Designing a nanobody against a bacterial DUF4258 protein

The target is a bacterial DUF4258 domain-containing protein. The site on it runs from the end of a helix, through a loop and along a strand.

Target sequence: MQRVIVTDHARKRLYDLRQDRISVNDIEAAAHEIPGHIPTATRFRGFVARSGRVFDLVIKDIATGRLVITIIGK

Starting nanobody (VHH): EVQLVESGGGVVQPGGSLRLSCAASGFTLSSYFMAWYRQAAGIERELIASIDSDGDINYVDSVKGRFTISRDNSENTMYLQMNSLRAEDTGLYYCARISGVYFRFSYWGQGTLVTVSS

Predicted starting complex, target first:
């Protein structure tokens, strides 16, 4: 199982998005759903949090896991 | 029923060109995040190019400047123009519809084989 790593920038965005009903668990689940190896920072759109809130992820795979670079709440 | 059918693979010399096609049925291609992945033997599938519903295009560094993703909405078909092909481009090329909305799963074609050999 690939480790998901959340950057400091994404952590700040997550704190802001807490009022927008997006949780750490939502982000980890969404990151795990992205198939294949992602070698360059790529924005994936349209994930749905348990609350119903829509968000995008920017992720990149590195040697130690799947890096969540930022989250964009919709 | 959602279907994706790749075509256009073949054997080509280094420096050559190929154009891959992905014919989609059962959905409107321009409404989704669409991607090309490739898989070399013994390696996990790797994202190489994508086009989202807003028309935003992304390439991985290894293909940037050599490959061009496009779509023809009237034919419900996505393309990958591959120029300046290298031996490391050899692999099985898949088109995919990627979705994270409400537990939807990614849909894949059968793949089309590209072999770059001298």
């Amino acid at each position: 199982m690939q480790r998901v790593i959340v950057t400091d920038h994404a952590r700040k965005r997550l704190y802001d998005l807490r009022q927008d009903r997006i949780s750490v668990n939502d982000i980890e689940a969404a990151a795990h759903e992205i198939p294949g190896h992602i070698p360059t920072a790529t924005r994936f759109r349209g994930f749905v949090a348990r609350s119903g809130r829509v968000f995008d992820l920017v992720i990149k795979d590195i040697a130690t896991g799947r890096l969540v670079i930022t989250i964009i709440g919709k | 029923e959602v279907q994706l059918v790749e075509s256009g693979g073949g054997v080509v010399q280094p420096g050559g060109s190929l154009r891959l096609s992905c014919a989609a049925s059962g959905f409107t291609l321009s409404s989704y995040f669409m991607a090309w992945y490739r898989q070399a033997a013994g390696i996990e599938r790797e994202l190489i190019a994508s086009i989202d519903s807003d028309g935003d295009i992304n390439y991985v560094d290894s293909v940037k400047g050599r490959f061009t993703i496009s779509r023809d909405n009237s034919e419900n078909t996505m393309y990958l123009q591959m120029n300046s092909l290298r031996a490391e481009d050899t692999g099985l090329y898949y088109c995919a519809r990627i979705s994270g909305v409400y537990f939807r799963f990614s849909y894949w074609g059968q793949g089309t084989l590209v072999t770059v050999s001298s």

Every structure here is a computed model, and every effect on binding is predicted from those models rather than measured. Numbering is sequential along each chain and follows no antibody scheme. All mutations are in the nanobody, and each mutant is built on and compared with the current lead, initially the starting design.

1. Is binding gained or reduced with p.Gly100Tyr and p.Tyr102Leu? Prediction: neither; it is about unchanged. In CDR3, Gly100 only grazes the target, whereas tyrosine lies against target Ile34, Phe44, Arg45 and Phe47. Leu102, however, gives up the old tyrosine's contact with target Val48. Gains and losses may cancel, and the starting design stays.

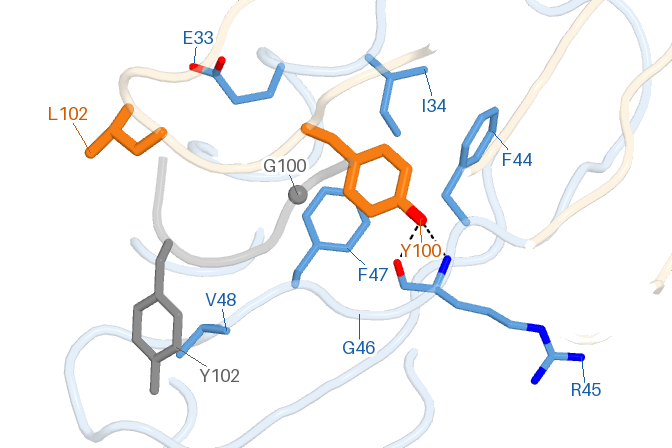
Mutations p.Gly100Tyr and p.Tyr102Leu near target Phe44, Phe47 and Val48, with old side chains gray, new ones orange and target residues blue. Dashes in these pictures mark polar contacts in a single prediction; a bond that most other predictions lack is treated as absent in the text.

2. Does the mutant with p.Gly100Tyr, p.Val101Ser and p.Phe103Lys show enhanced affinity over the current lead? Prediction: no, comparable. Tyr100 again meets the target strand, but Ser101 loses valine's packing and backbone hydrogen bond with target Gly46. Binder position 103 has no stable contact either way. Another even trade seems likely, and nothing is kept.

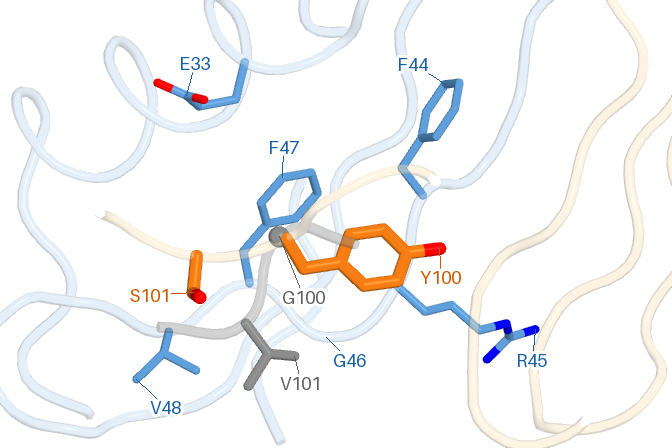
Mutations p.Gly100Tyr and p.Val101Ser beside target Phe44, Arg45, Gly46 and Phe47.

3. Do p.Ile98Pro and p.Gly100Ser hurt binding? Prediction: yes, they do. In the current lead, Ile98 of CDR3 rests against target Pro35. The mutant cannot be placed reliably, so its contacts are unknown. Proline restricts the backbone and removes an amide hydrogen, which might distort the base of CDR3.

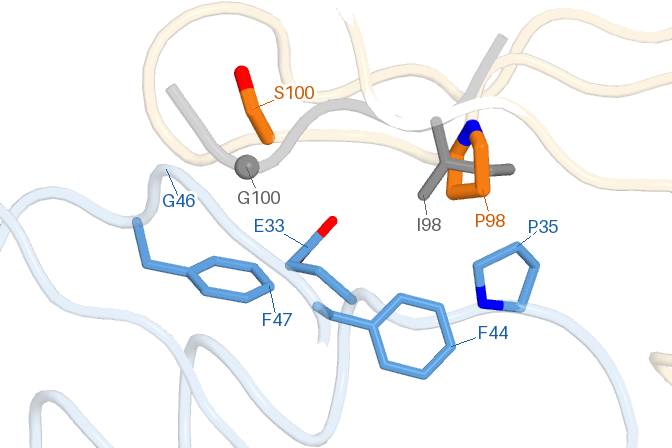
Mutations p.Ile98Pro and p.Gly100Ser with target Pro35, Phe44 and Phe47.

4. True or false: p.Asp54Asn with p.Ile98Thr strengthens binding to the target. Prediction: false; binding gets weaker. Asparagine lacks the charge that lets Asp54 of CDR2 form a salt bridge with target Arg45, and threonine puts a smaller, polar group where isoleucine meets target Pro35. Either could matter, but the model gives no dependable arrangement to inspect.

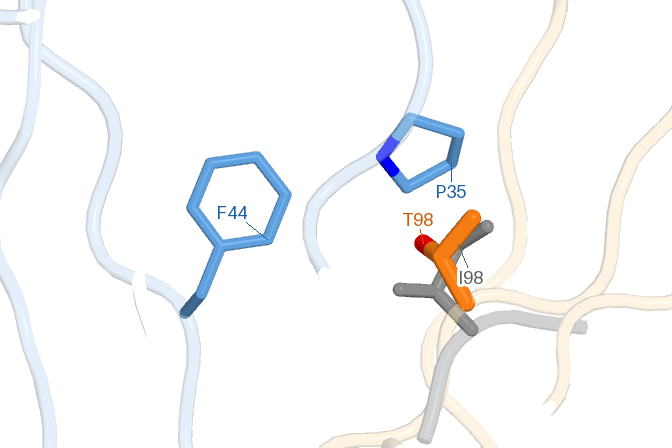
Mutation p.Ile98Thr with target Pro35 and Phe44.

5. Suppose p.Asp56Thr, p.Gly100Pro and p.Tyr102Phe were present. Would the nanobody become a poorer binder? Prediction: no, a far better one. Pro100 settles against target Arg45, Gly46 and Phe47, a stretch that glycine hardly reaches. Elsewhere, binder Asn58 gains a hydrogen bond to the backbone of target Ala41, and binder Phe105 meets target Glu33. The gain comes even though Thr56 forfeits a salt bridge to target Arg45 and Phe102 leaves target Val48. Replacing flexible glycine with proline may hold CDR3 in a shape that fits the strand, although no single mutation can take the credit. All three are carried forward in the new lead.

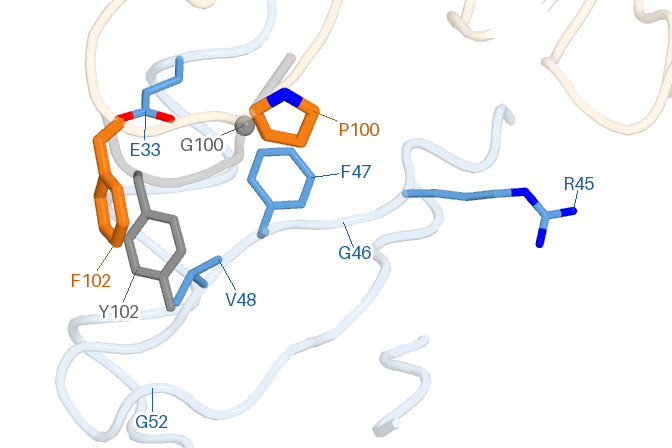
Mutations p.Gly100Pro and p.Tyr102Phe near target Arg45, Gly46, Phe47 and Val48.

6. Is the mutant with p.Ile98Pro and p.Phe105Leu a poorer binder than the current lead? Prediction: yes, a poorer one. Ile98 now spans target Pro35 and Phe44, and proline keeps only the first. Leu105 loses the contact with target Glu33, while binder Asn58 loses its hydrogen bonds to target Ala41 and Thr42. Changes in CDR3 thus appear to unsettle CDR2 as well.

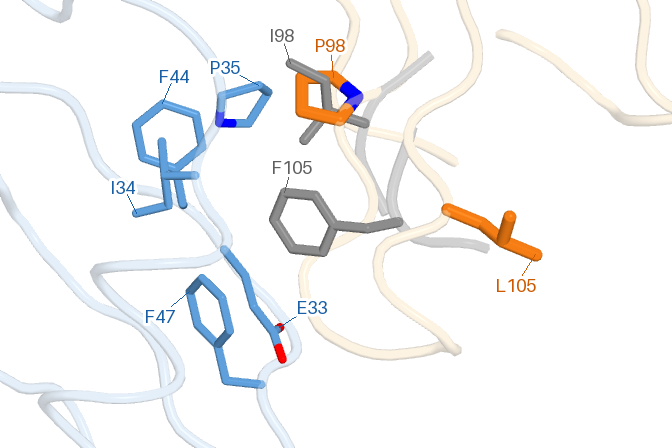
Mutations p.Ile98Pro and p.Phe105Leu with target Glu33, Pro35 and Phe44.

7. Is binding gained or reduced with p.Asp54Glu, p.Asn58His and p.Pro100Trp? Prediction: reduced. Glu54 preserves the salt bridge to target Arg45, and His58 still bonds to target Thr42, though no longer to Ala41. Trp100 reaches target Ile34, Phe44 and Phe47 and bonds to the Arg45 backbone, but binder Phe105 comes off target Glu33. The large ring's contacts apparently do not repay what is lost.

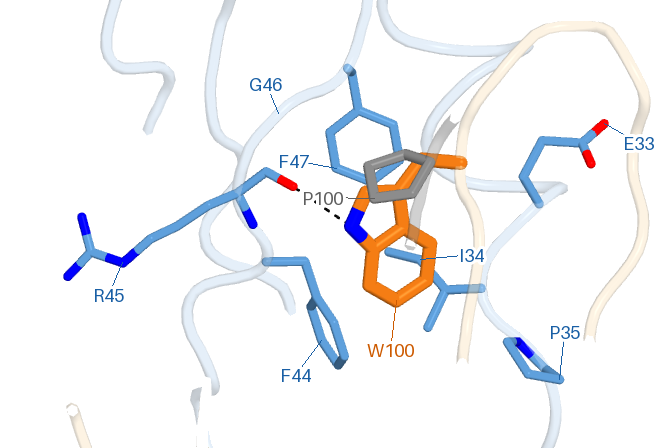
Mutation p.Pro100Trp among target Ile34, Phe44, Arg45 and Phe47.

8. Does the mutant with p.Asp52Leu, p.Thr56Ser and p.Asn58Met show enhanced affinity over the current lead? Prediction: no, diminished. Leu52 still touches target Arg45 but cannot form aspartate's salt bridge. Met58 lies against target Thr42 without either of asparagine's hydrogen bonds, and binder position 56 remains marginal. This suggests that hydrophobic contact is a poor substitute for polar pairing in CDR2.

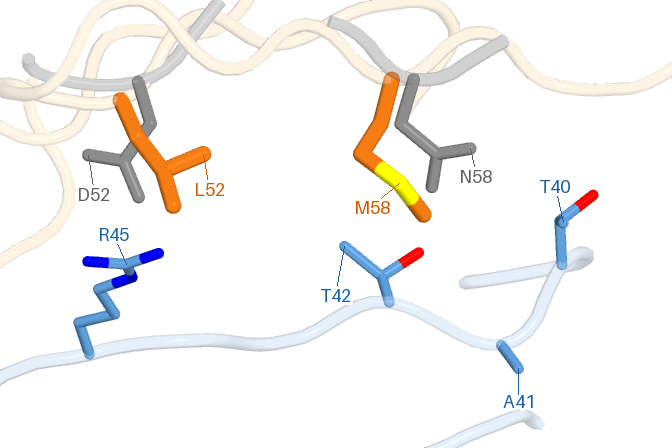
Mutations p.Asp52Leu and p.Asn58Met with target Ala41, Thr42 and Arg45.

9. Do p.Asn58His and p.Pro100Ser hurt binding? Prediction: yes, severely. His58 keeps the bond to the backbone of target Ala41 but merely leans on Thr42. Ser100 only skims the strand where proline sits snugly, and binder Phe105 loses target Glu33. A looser CDR3 is a plausible cause, though the lost hydrogen bond may share the blame.

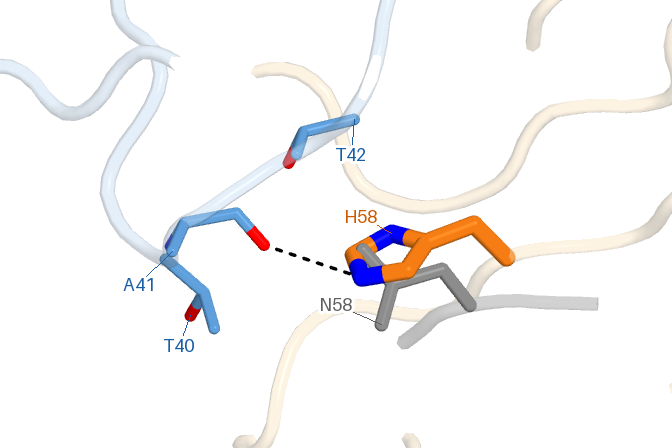
Mutation p.Asn58His beside target Thr40, Ala41 and Thr42.

10. True or false: p.Ile98Phe with p.Ser106Ile strengthens binding. Prediction: false; binding weakens. Phe98 contacts target Pro35 and Phe44, as isoleucine does, and Ile106 in CDR3 presses on that same proline, which serine scarcely meets. The contacts do not explain the decline.

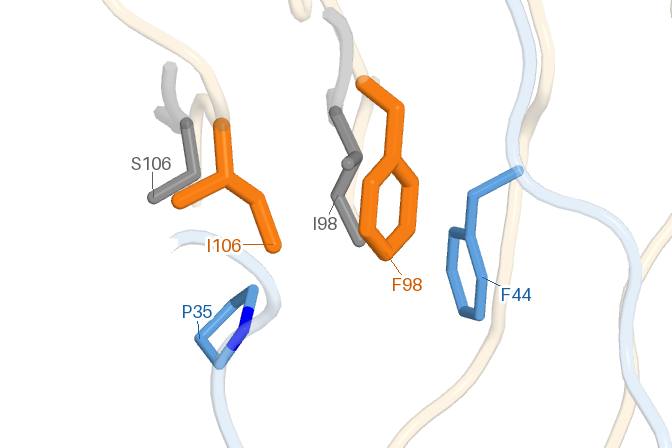
Mutations p.Ile98Phe and p.Ser106Ile with target Pro35 and Phe44.

11. Suppose p.Asp52Gln, p.Ile98Tyr and p.Ser106Tyr were present. Would the nanobody become a poorer binder? Prediction: yes, a far poorer one. No trustworthy placement emerges, so we can reason only from chemistry. Neutral glutamine cannot keep the salt bridge to target Arg45, and two bulky tyrosines might crowd the surface around target Pro35.

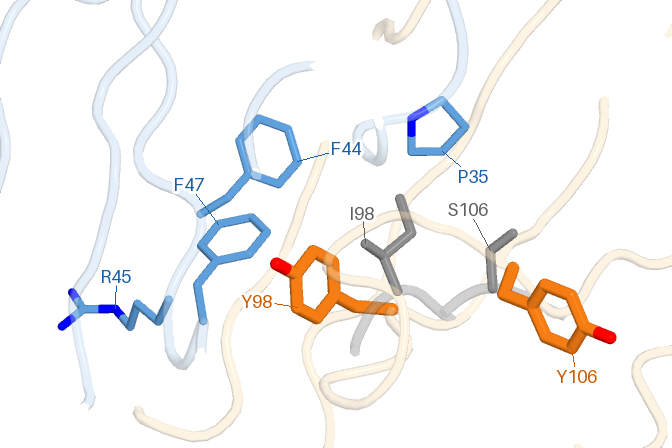
Mutations p.Ile98Tyr and p.Ser106Tyr laid onto the earlier design's pose, with target Pro35 and Phe44.

12. Is the mutant with p.Asp52Asn, p.Thr56Ser and p.Phe105Asn a poorer binder than the current lead? Prediction: yes, poorer. Asn52 trades the salt bridge with target Arg45 for a hydrogen bond to the backbone of target Arg43. Ser56, like threonine, only brushes target Arg45, and Asn105 loses target Glu33. Binder Phe102 newly reaches target Ala29 and Ala30, seemingly too little to offset the missing charge and ring.

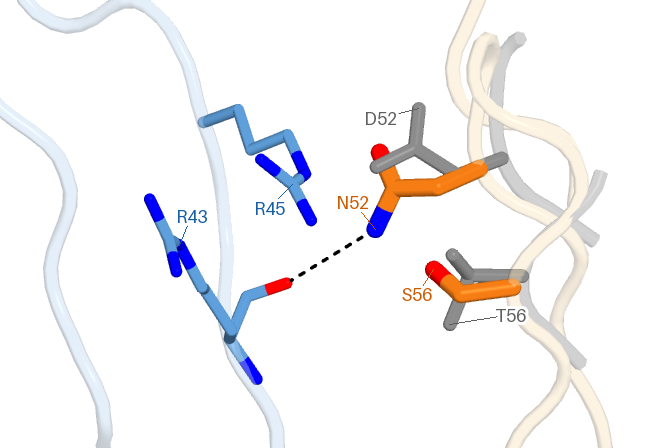
Mutations p.Asp52Asn and p.Thr56Ser near target Arg43 and Arg45.

13. Is binding gained or reduced with p.Tyr59Thr, p.Ile98Val and p.Pro100His? Prediction: reduced. Val98 retains isoleucine's partners, and Thr59 in CDR2 sheds only a faint contact with target Thr40. His100 keeps target Gly46 but loses Arg45 and Phe47. Binder Asn58 and Phe105 also part from target Ala41 and Glu33, respectively. The pattern points toward the loss of proline without isolating it.

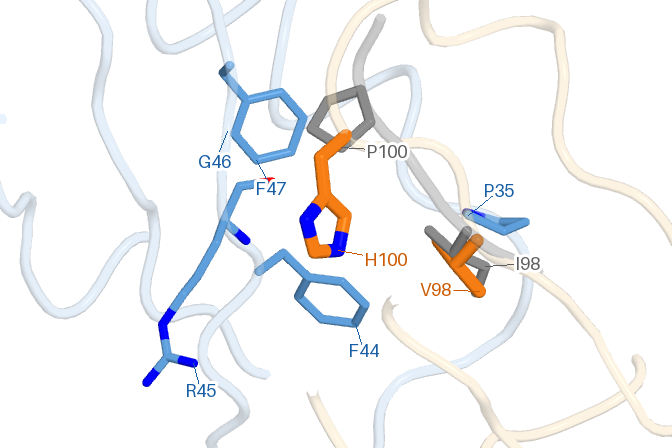
Mutations p.Ile98Val and p.Pro100His with target Pro35, Phe44 and Gly46.

14. Does the mutant with p.Asn58His and p.Phe105Trp show enhanced affinity over the current lead? Prediction: no, diminished. Trp105 adds a hydrogen bond to target Glu33 and extends to Gly46 and Phe47. His58, however, loses the bonds to target Ala41 and Thr42, and framework Val60 leaves target Thr40. Those losses may outweigh whatever tryptophan offers.

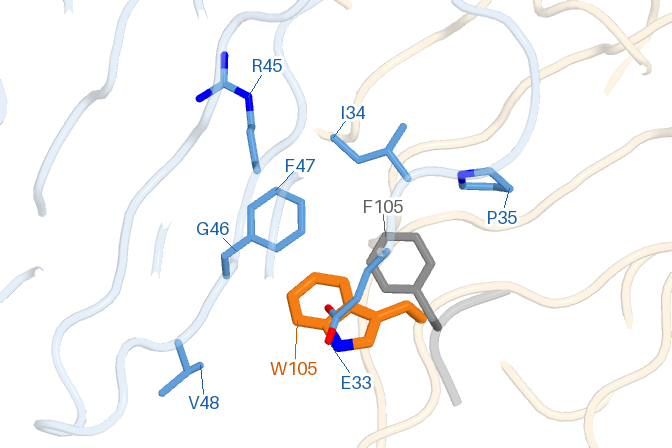
Mutation p.Phe105Trp beside target Glu33, Gly46 and Phe47.

15. Do p.Val101Gly and p.Phe102Leu hurt binding? Prediction: no, they help. Neither CDR3 position holds a lasting contact in the current lead. Afterward, Gly101 just grazes target Gly46 and Val48, Leu102 remains free of the target, and framework Glu46 loses target Pro39. These contacts do not account for the gain; perhaps glycine lets the loop turn more easily after Pro100. Both mutations are carried forward.

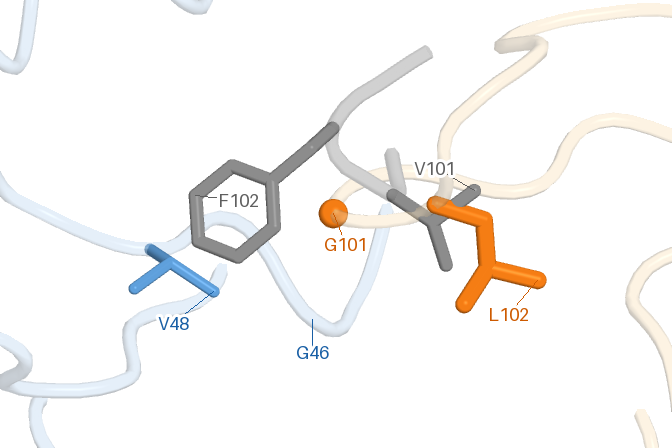
Mutations p.Val101Gly and p.Phe102Leu near target Gly46 and Val48.

16. True or false: combining p.Ile98Pro, p.Pro100Ser and p.Phe105Pro strengthens binding. Prediction: false; binding gets much weaker. In the current lead, Phe105 covers target Glu33, Ile34, Pro35 and Phe47, and proline holds none of them. Ser100 makes only glancing contact with the strand, although Pro98 keeps isoleucine's partners. Binder Tyr37 also stops packing against target Pro35, and binder Leu47 and Asn58 lose target Thr42, suggesting a widely loosened interface.

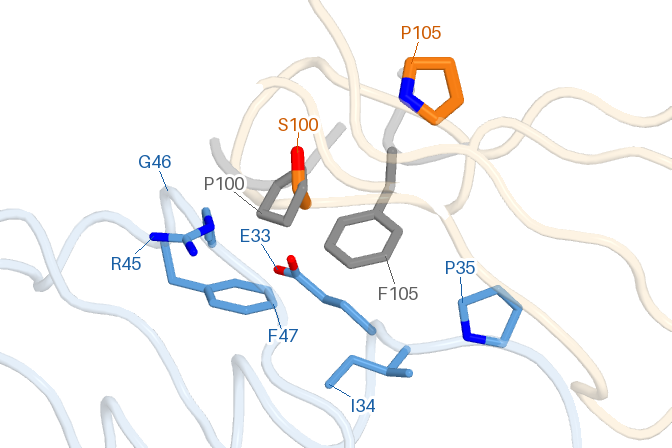
Mutations p.Pro100Ser and p.Phe105Pro with target Glu33, Pro35, Arg45 and Phe47.

The best design overall is mutant 15, which carries p.Asp56Thr, p.Gly100Pro, p.Val101Gly and p.Tyr102Leu relative to the start. It is predicted to bind far better than the starting nanobody, with moderate confidence in the modelled interface.

Final sequence: EVQLVESGGGVVQPGGSLRLSCAASGFTLSSYFMAWYRQAAGIERELIASIDSDGTINYVDSVKGRFTISRDNSENTMYLQMNSLRAEDTGLYYCARISPGLFRFSYWGQGTLVTVSS

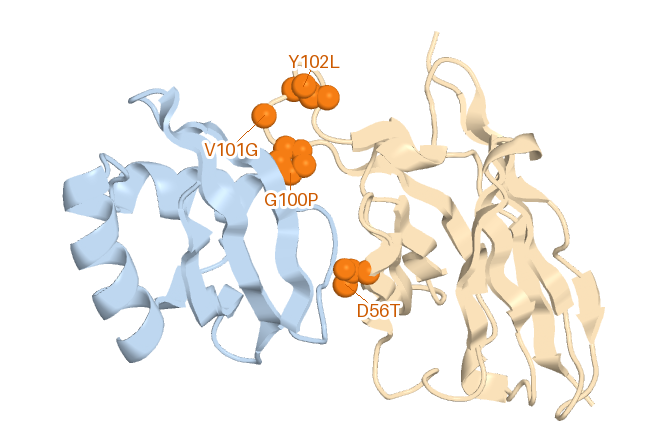
The whole final complex, with the target pale blue, the binder pale orange and side chains that differ from the start as orange spheres.

So what does this target want from a binder? Because mutations always come in groups here, each preference is an inference. In CDR3, the predictions favor a medium-sized hydrophobic residue, Ile98, against target Pro35 and Phe44; compact, rigid Pro100 against target Arg45 to Phe47; and aromatic Phe105 over target Glu33 to Pro35 and Phe47. Binder Gly101 and Leu102 are favored as a pair despite making little contact.

In CDR2, the predictions favor polar partners: acidic Asp52 and Asp54 for target Arg45, and the Asn58 amide for target Ala41 and Thr42. A third acid at binder position 56 appears dispensable. The unmutated framework holds the target loop, with binder Tyr37 and Trp108 on target Pro35 and the backbones of binder Arg45 and Leu47 bonded to that of target His37.

The predictions disfavor combinations that neutralize binder Asp52 or Asp54, replace Asn58, Ile98 or Pro100, or strip the aromatic ring from position 105. They also give no reason to add bulk simply to touch more of the target, since the mutants that do so fare no better than the lead they come from.